Side-chain recognition between a minibinder and an isochorismatase-like protein

The target was an isochorismatase-like domain-containing protein from Burkholderiales, possibly represented by a single domain. Its site combined helices and loops, with hydrophobic side chains lying among charged ones. The binder was a helical protein of 85 residues.

Target sequence: MSKISTDKLEPSKTVLLLVDFINPLNFDGAEQIAPSALEAARQTAALRGRLAQQGVRTIYANDNYGRWTSDFKELCKHCAALRGVPGKMAKLLAPTRQDFTLLKARHSAFYGTPLNILLEQLRCKRLIVTGIAADSCVLFSAMDAYLRGYSIWVPPDCIASETEQARDMALAQMARVLKADIRPSDRLKRRDL

Starting binder sequence: MEKRNLSESQLAALAYKFQFLRSKGFSLEEIEKYFREIFEEANISKEVLEILAENIEKIIEIAGEKGNFTEEDIEILKRLYEKIS

Co-folded model of the target and the binder:
Amino acid sequence: MSKISTDKLEPSKTVLLLVDFINPLNFDGAEQIAPSALEAARQTAALRGRLAQQGVRTIYANDNYGRWTSDFKELCKHCAALRGVPGKMAKLLAPTRQDFTLLKARHSAFYGTPLNILLEQLRCKRLIVTGIAADSCVLFSAMDAYLRGYSIWVPPDCIASETEQARDMALAQMARVLKADIRPSDRLKRRDL
Amino acid sequence: MEKRNLSESQLAALAYKFQFLRSKGFSLEEIEKYFREIFEEANISKEVLEILAENIEKIIEIAGEKGNFTEEDIEILKRLYEKIS
């Protein structure tokens, strides 16, 4: 009988959360968000690279888009094969072997998922929340994180909405209500980790 | 695990979450499921929801959205408390 291998979980006080970046962008309004989503994916890929050098773990919390019989690896392969922004984002943010991946059904990265269990095992205290859309799944996830006692950083350059106004309004609410740090991603300091 | 009370900022965040879910068209049943899950996982006392319902205008003022809660919203918050308690 073969032994099931388990991951070793070293602490990560800060965790990078990627919300819905692996995305076919096949919904009404997708063309409106696509350019800013691609730019957010580029900035998030750069941020992930810098954070990984500091030992910060990355978690994907990605909608399954109704594909209940599929897994995240299949979703990544599907999106990476698409033309345009969906393919580019999936290639930019392809998960590494060191990244954790979770599928969610909708809205919040926490609702109906084991995210909080994983964060507790990582002894996480701070979440860097990135993804699309800033005024939907990102906002839902940030609200739930704050209510669960996590401190929140939402880099404006790592989130996207259909309009810059919608993104900025969501950021203002997160900063005011959730005490979120909204400095751009290039303002990360080692002392913040 | 001991139940915990929320800070004023967290109470404002809870009020904001309720109003946000309402603005997105979530039914009372759907909102109840979201609140029940977070209350159980975060070990938040149900008395917090009662405090929210009784002090909603003050908490909204803290959140900077004074006057946006309707009488219907307040009634729904009170019914939510009764359902999850």
């Amino acid at each position: 009988m073969s032994k099931i291998s388990t991951d070793k979980l070293e602490p990560s006080k800060t965790v990078l959360l990627l919300v819905d970046f692996i995305n076919p962008l096949n919904f009404d309004g997708a063309e409106q968000i696509a350019p800013s989503a691609l730019e957010a994916a580029r900035q998030t890929a750069a941020l992930r690279g810098r954070l990984a050098q500091q030992g910060v773990r990355t978690i994907y919390a990605n909608d399954n888009y109704g594909r209940w019989t599929s897994d995240f690896k299949e979703l990544c392969k599907h999106c990476a094969a698409l033309r345009g922004v969906p393919g580019k984002m999936a290639k930019l943010l392809a998960p590494t072997r060191q990244d954790f991946t979770l599928l969610k059904a909708r809205h919040s990265a926490f609702y109906g998922t084991p995210l909080n269990i994983l964060l507790e095992q990582l002894r996480c205290k701070r979440l860097i929340v990135t993804g699309i859309a800033a005024d939907s799944c990102v906002l839902f996830s940030a609200m739930d994180a704050y209510l669960r006692g996590y401190s929140i950083w939402v880099p404006p350059d790592c989130i996207a909405s259909e309009t810059e106004q919608a993104r900025d309004m969501a950021l203002a609410q997160m900063a005011r209500v959730l005490k979120a740090d909204i400095r751009p991603s290039d303002r990360l300091k080692r002392r913040d980790l | 695990m001991e139940k915990r009370n929320l800070s004023e900022s967290q109470l404002a965040a809870l009020a904001y979450k309720f109003q946000f879910l309402r603005s997105k068209g979530f039914s009372l049943e759907e909102i109840e499921k979201y609140f029940r899950e977070i209350f159980e996982e975060a070990n938040i006392s149900k008395e917090v929801l009662e405090i929210l319902a009784e002090n909603i205008e003050k908490i909204i003022e803290i959140a900077g959205e004074k006057g946006n809660f309707t009488e219907e919203d307040i009634e729904i918050l009170k019914r939510l408390y009764e359902k999850i308690s």

All structures and binding changes described here were computed predictions, not experimental observations. Each step altered the reference, the best design so far. Below, residues numbered above 100 belong to the target and all others to the binder.

1. E37Q and E82K were made together. E37, in helix 2, lay against Y111 and hydrogen-bonded to the G112 backbone; E82, in helix 4, had no lasting target contact. The pair was predicted to be strongly destabilizing for binding and was dropped. No reliable pose emerged. Both substitutions removed negative charge, but their effects could not be separated.

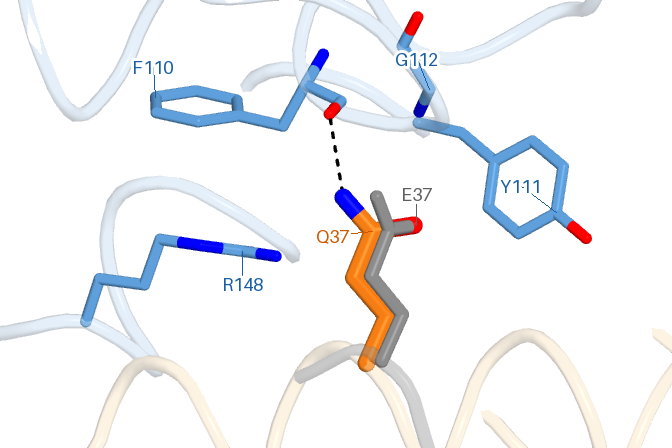
E37Q near target F110, Y111, G112 and R148, with the old side chain gray, the new one orange and target residues blue. Here and below, any dashes link polar atoms that lie close in one sampled model; the discussion ignores those that don't recur across predictions.

2. Q10K replaced a helix 1 glutamine that rested on Y146. The variant was predicted to be a far poorer binder than the reference and was discarded. Its placement was uncertain, but a neutral amide may have suited this aromatic neighbor better than a charged amine.

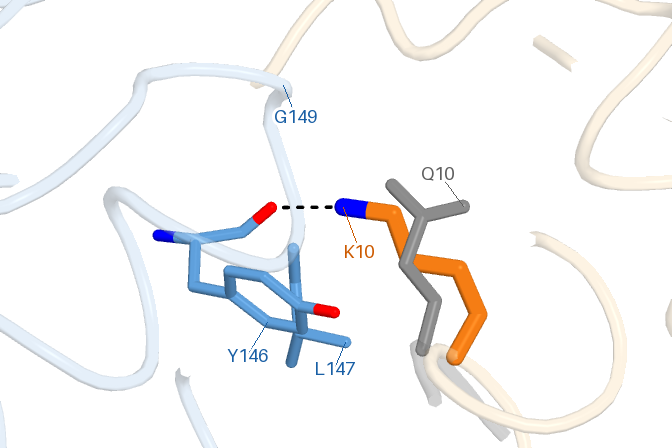
Q10K near target Y146, L147 and G149.

3. R4A shortened a loop arginine that hydrogen-bonded to the L147 backbone. By the model's reckoning, the variant bound much more weakly, and R4 stayed. No dependable pose was found. Alanine has no side-chain donor, so an anchoring bond was probably lost.

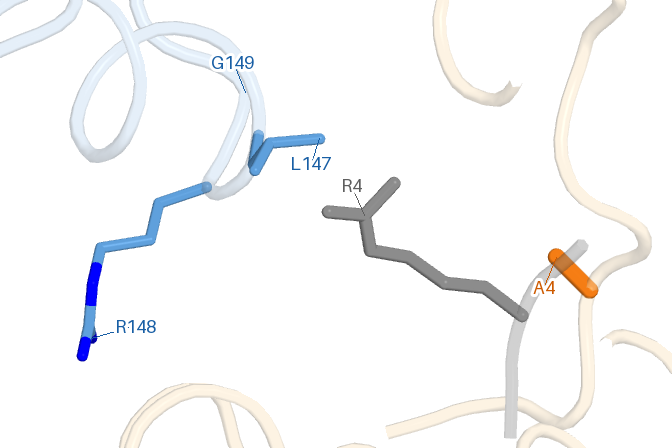
R4A near target L147, R148 and G149.

4. E41R was paired with A63W. E41, in helix 2, formed a salt bridge with R148, while the backbone of A63, in helix 3, hydrogen-bonded to R176. The predicted interface was far less stable, and the pair was rejected. The binding geometry was unresolved; repulsion between R41 and R148 or the bulk of tryptophan could have been responsible.

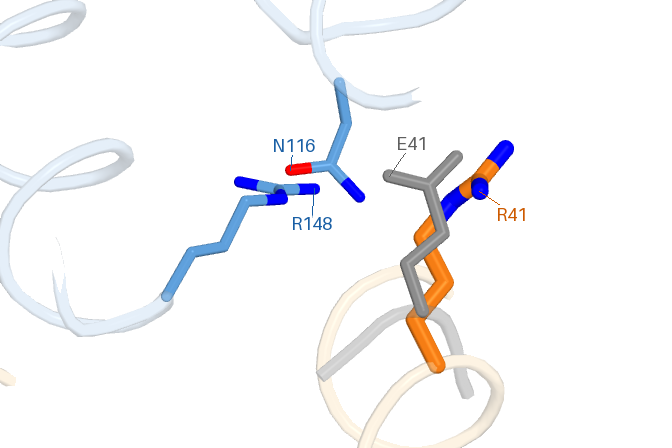
E41R near target N116 and R148.

5. K17Q accompanied Y34M. K17, in helix 1, lay along M143 and formed a salt bridge with D144; Y34, in helix 2, contacted Y111. The computed verdict was a large loss of binding, and neither was kept. No credible pose resulted. Glutamine could not preserve the charge pair, although the methionine may also have contributed.

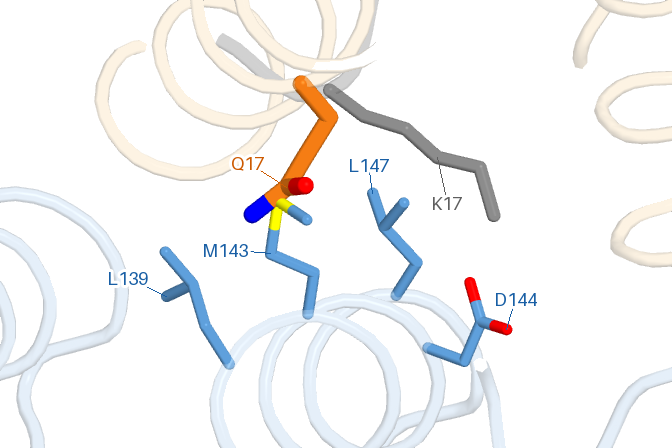
K17Q, overlaid on the earlier design's pose, near target L139, M143, D144 and L147.

6. E41R was combined with A63S, again altering the partners of R148 and R176. This was likely a far poorer binder, according to the prediction, and was set aside. It could not be placed reliably. A similar loss with either serine or tryptophan at 63 cast suspicion on the shared charge reversal, though E41R was never tested alone.

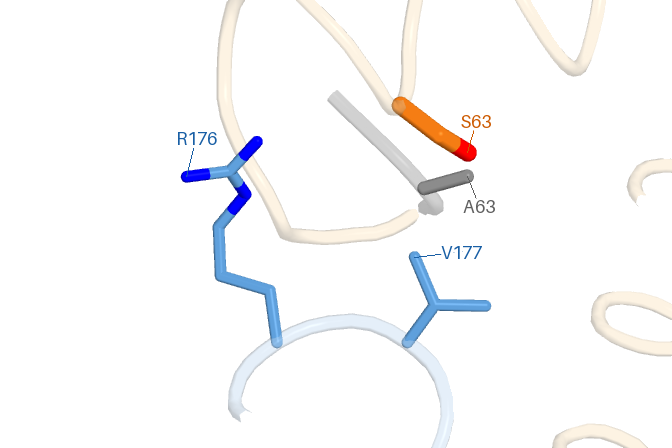
A63S near target R176 and V177.

7. L14M and F20Q altered helix 1, where L14 touched L147 and F20 lay against L139, F140 and M143. The model judged the variant a much weaker binder, and it was dropped. No trustworthy pose remained. A polar amide would cover that hydrophobic patch poorly, but L14M could not be cleared.

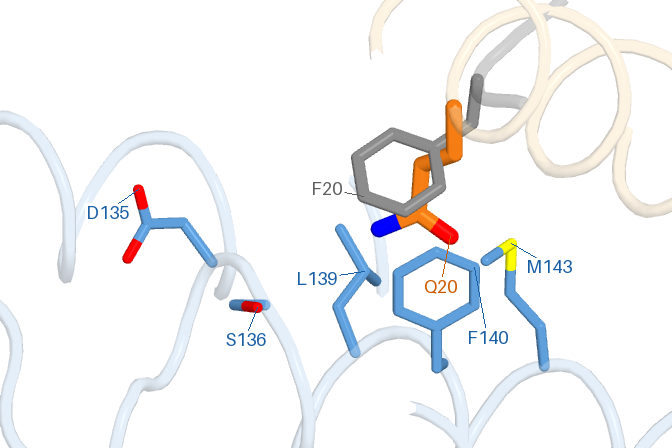
F20Q, overlaid on the earlier design's pose, near target D135, S136, L139, F140 and M143.

8. I44V removed a methyl group from a loop residue that only grazed L147. The modelled interface was much less stable, so I44 stayed. The pose was indeterminate, and so faint a contact did not explain the loss.

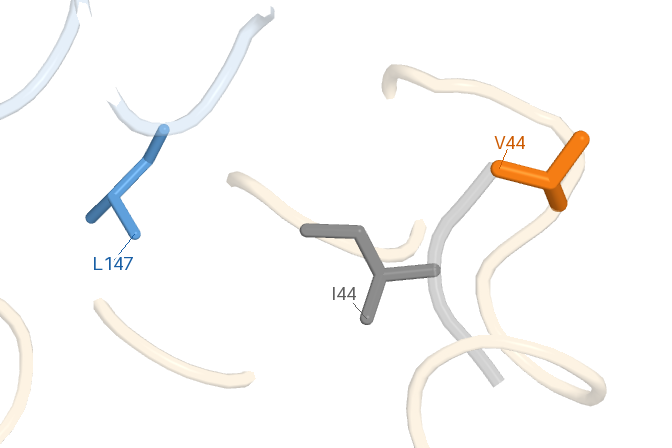
I44V, overlaid on the earlier design's pose, near target L147.

9. I44F put an aromatic ring at the same marginal contact with L147. It was predicted to be strongly destabilizing for binding and was rejected, again without a settled pose. Since both smaller and larger residues fared badly, isoleucine may have supported the binder's own packing.

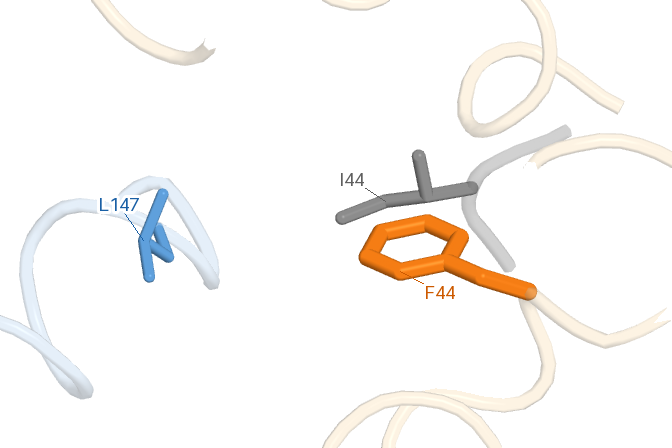
I44F near target L147.

10. I38L changed a helix 2 residue that touched D144, L147 and R148. The variant was predicted to be a far better binder and became the reference. L38 kept L147 and R148 but no longer pressed on D144. Moving the branch away from the backbone may have improved the fit and freed the carboxylate from a nonpolar neighbor; leucine also favors helices.

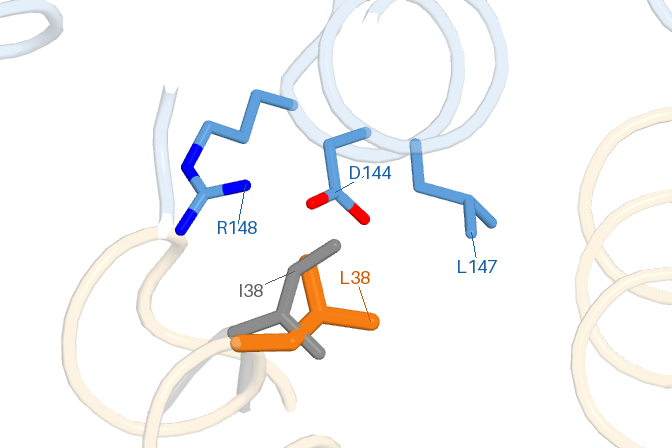
I38L near target D144, L147 and R148.

11. Y34R and L38V changed the helix 2 residues that met Y111 and the L147–R148 pair, respectively. By the model's estimate, binding was far weaker, and both were discarded. No clear pose emerged. Valine restored branching next to the backbone and shortened the reach, but the added charge at 34 was another possible cause.

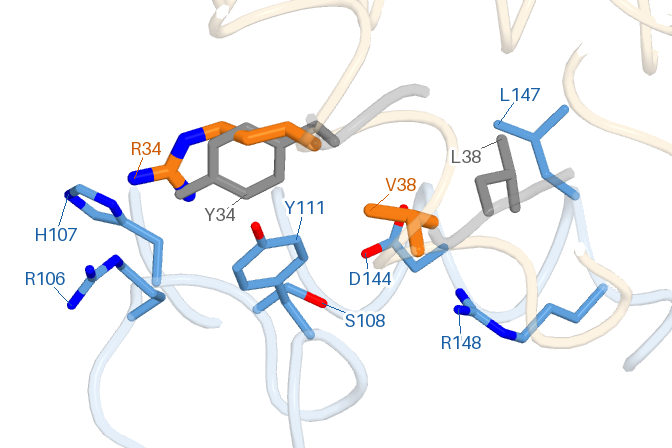
Y34R and L38V, overlaid on the earlier design's pose, near target Y111, D144, L147 and R148.

12. A13I was joined by F26E. A13, in helix 1, sat against Y146 and L147, and the loop residue F26 lay on F140. The computed interface was far less stable, and the reference stood. I13 additionally reached M143, V177 and L178, while E26 left F140 and merely brushed R106. K17 gained contact with F140 and F20 with H107, but the S9–Y146 hydrogen bond and the L14–L147 and Y16–V177 contacts disappeared. Isoleucine may have displaced helix 1, and glutamate offered F140 no aromatic partner.

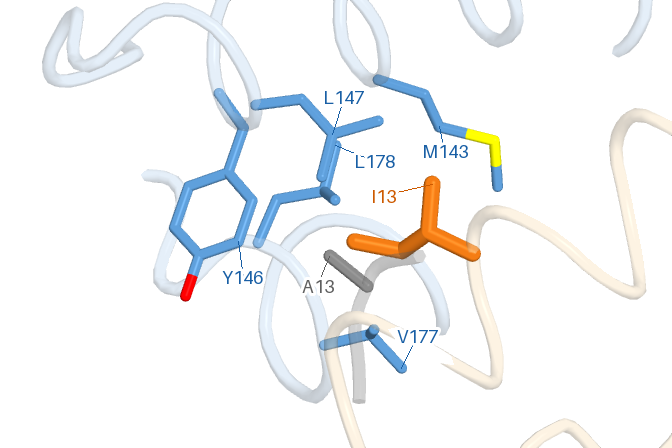
A13I near target M143, Y146, L147, V177 and L178.

13. L14V and E41Y were introduced together. L14 contacted L147, whereas E41 in this reference only skimmed N116 and R148. The prediction was a severe loss of binding, and neither was retained. Without a reliable pose, shorter reach at 14 and lost negative charge near R148 both remained possible explanations.

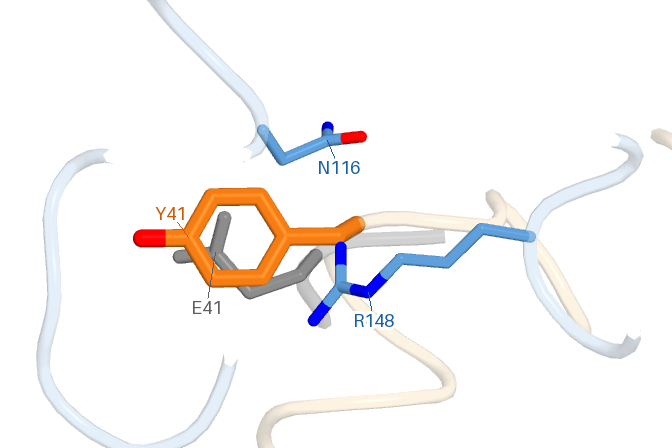
E41Y near target N116 and R148.

14. L21F was combined with E37Q. L21, in helix 1, touched F140; E37 lay on Y111 and now formed a salt bridge with R148. The variant was predicted to be a better binder and became the reference. F21 kept F140, perhaps benefiting from aromatic contact. Q37 kept Y111 and traded the salt bridge for a hydrogen bond to the F110 backbone, while E65 gained one to Q173. Neither substitution earned sole credit, but the loss in step 1 evidently depended on E82K or the earlier background.

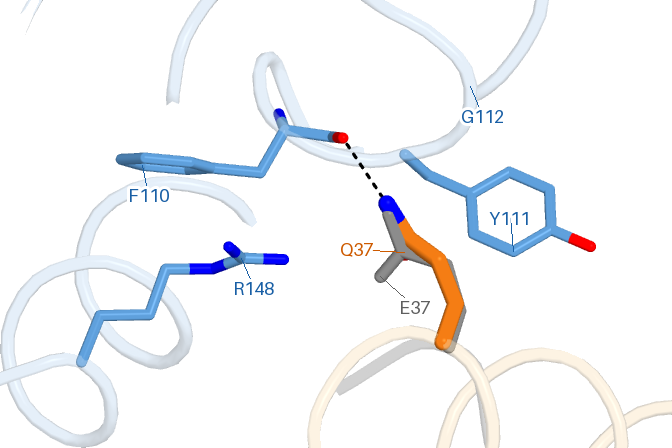
E37Q near target F110, Y111, G112 and R148.

15. K24M and F26Y altered a helix 1 lysine without a persistent target contact and the loop residue on F140. The model rated the variant a weaker binder, and it was dropped. Both new residues contacted H107, and Y26 also hydrogen-bonded to it while keeping F140. Y34 bonded to D144 and K17 to the F140 backbone, but the K17–L147 contact and E65–Q173 bond were lost. These exchanges did not clearly explain the decline.

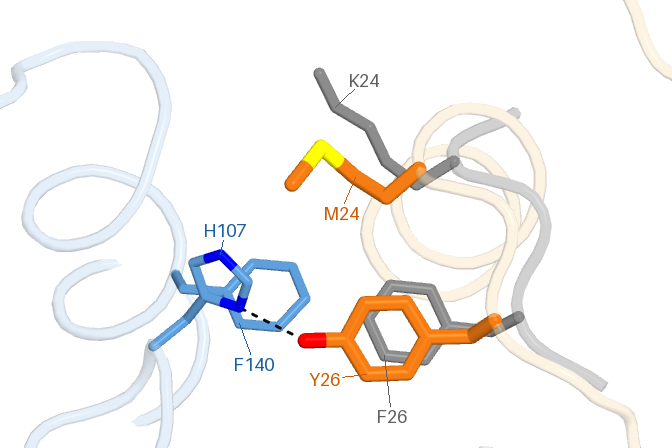
F26Y and K24M near target H107 and F140.

16. R4V and A13F replaced the donor to the L147 backbone and the alanine against Y146 and L147. The predicted interface was much less stable, so both were rejected. No convincing pose was obtained. Loss of the arginine's bond would agree with step 3, and crowding at 13 with step 12.

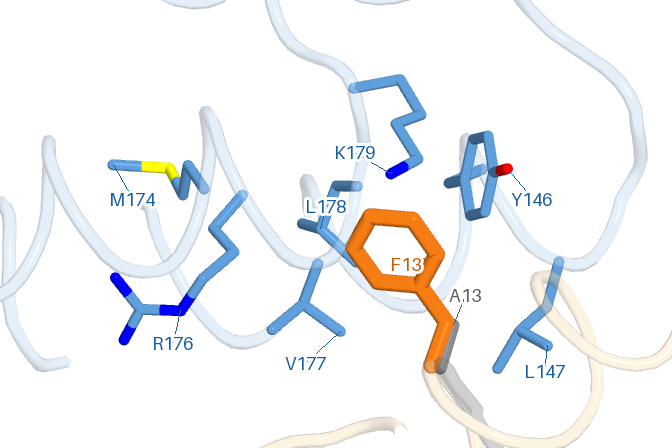
A13F, overlaid on the earlier design's pose, near target Y146, L147, V177 and L178.

17. Y34S was paired with I76L. Y34 contacted Y111, while I76, in helix 4, had no stable target contact. The pair was predicted to be stabilizing for binding and was kept. S34 still touched Y111, and L76 remained outside the interface. Y16 gained contact with L139, F21 reached H107, and K24 hydrogen-bonded to the D135 backbone. A smaller residue at 34 may have let the binder settle closer, although I76L could have acted through the fold.

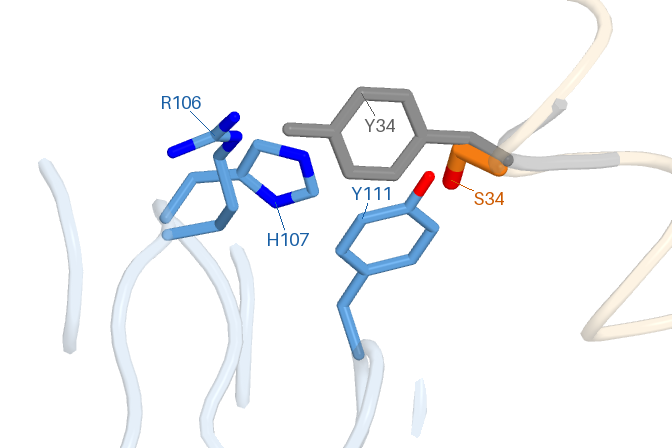
Y34S near target R106, H107 and Y111.

The design from step 17 was the best overall, carrying L21F, Y34S, E37Q, I38L and I76L. It had a confidently modelled interface and was predicted to bind far better than the starting design.

Final binder sequence: MEKRNLSESQLAALAYKFQFFRSKGFSLEEIEKSFRQLFEEANISKEVLEILAENIEKIIEIAGEKGNFTEEDIELLKRLYEKIS

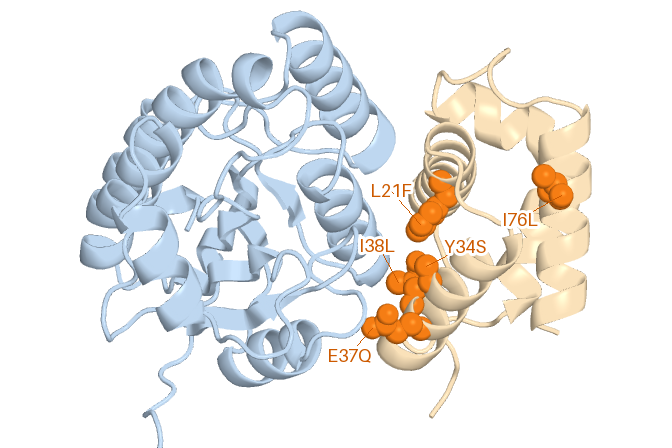
The final complex, with the target pale blue, the binder pale orange and side chains differing from the start as orange spheres.

The predictions favored aromatic binder residues at 16, 20, 21 and 26 over the target surface formed by H107, L139, F140 and M143. Around target L147, they favored small A13 and leucines at 14 and 38, with I38L the only gain traced to a single substitution. Neutral polar residues suited Q10 beside Y146, and S34 and Q37 beside Y111. The favored design matched charges through K17–D144, E41–R148 and E65–R176, and bonded to the target backbone through R4, K24 and Q37.

The clearest predicted liabilities, each tested alone, were lysine at 10, alanine at 4, and valine or phenylalanine at 44. Paired substitutions also argued, less directly, against bulk at 13, glutamine at 17 or 20, glutamate at 26, and arginine or tyrosine at 41.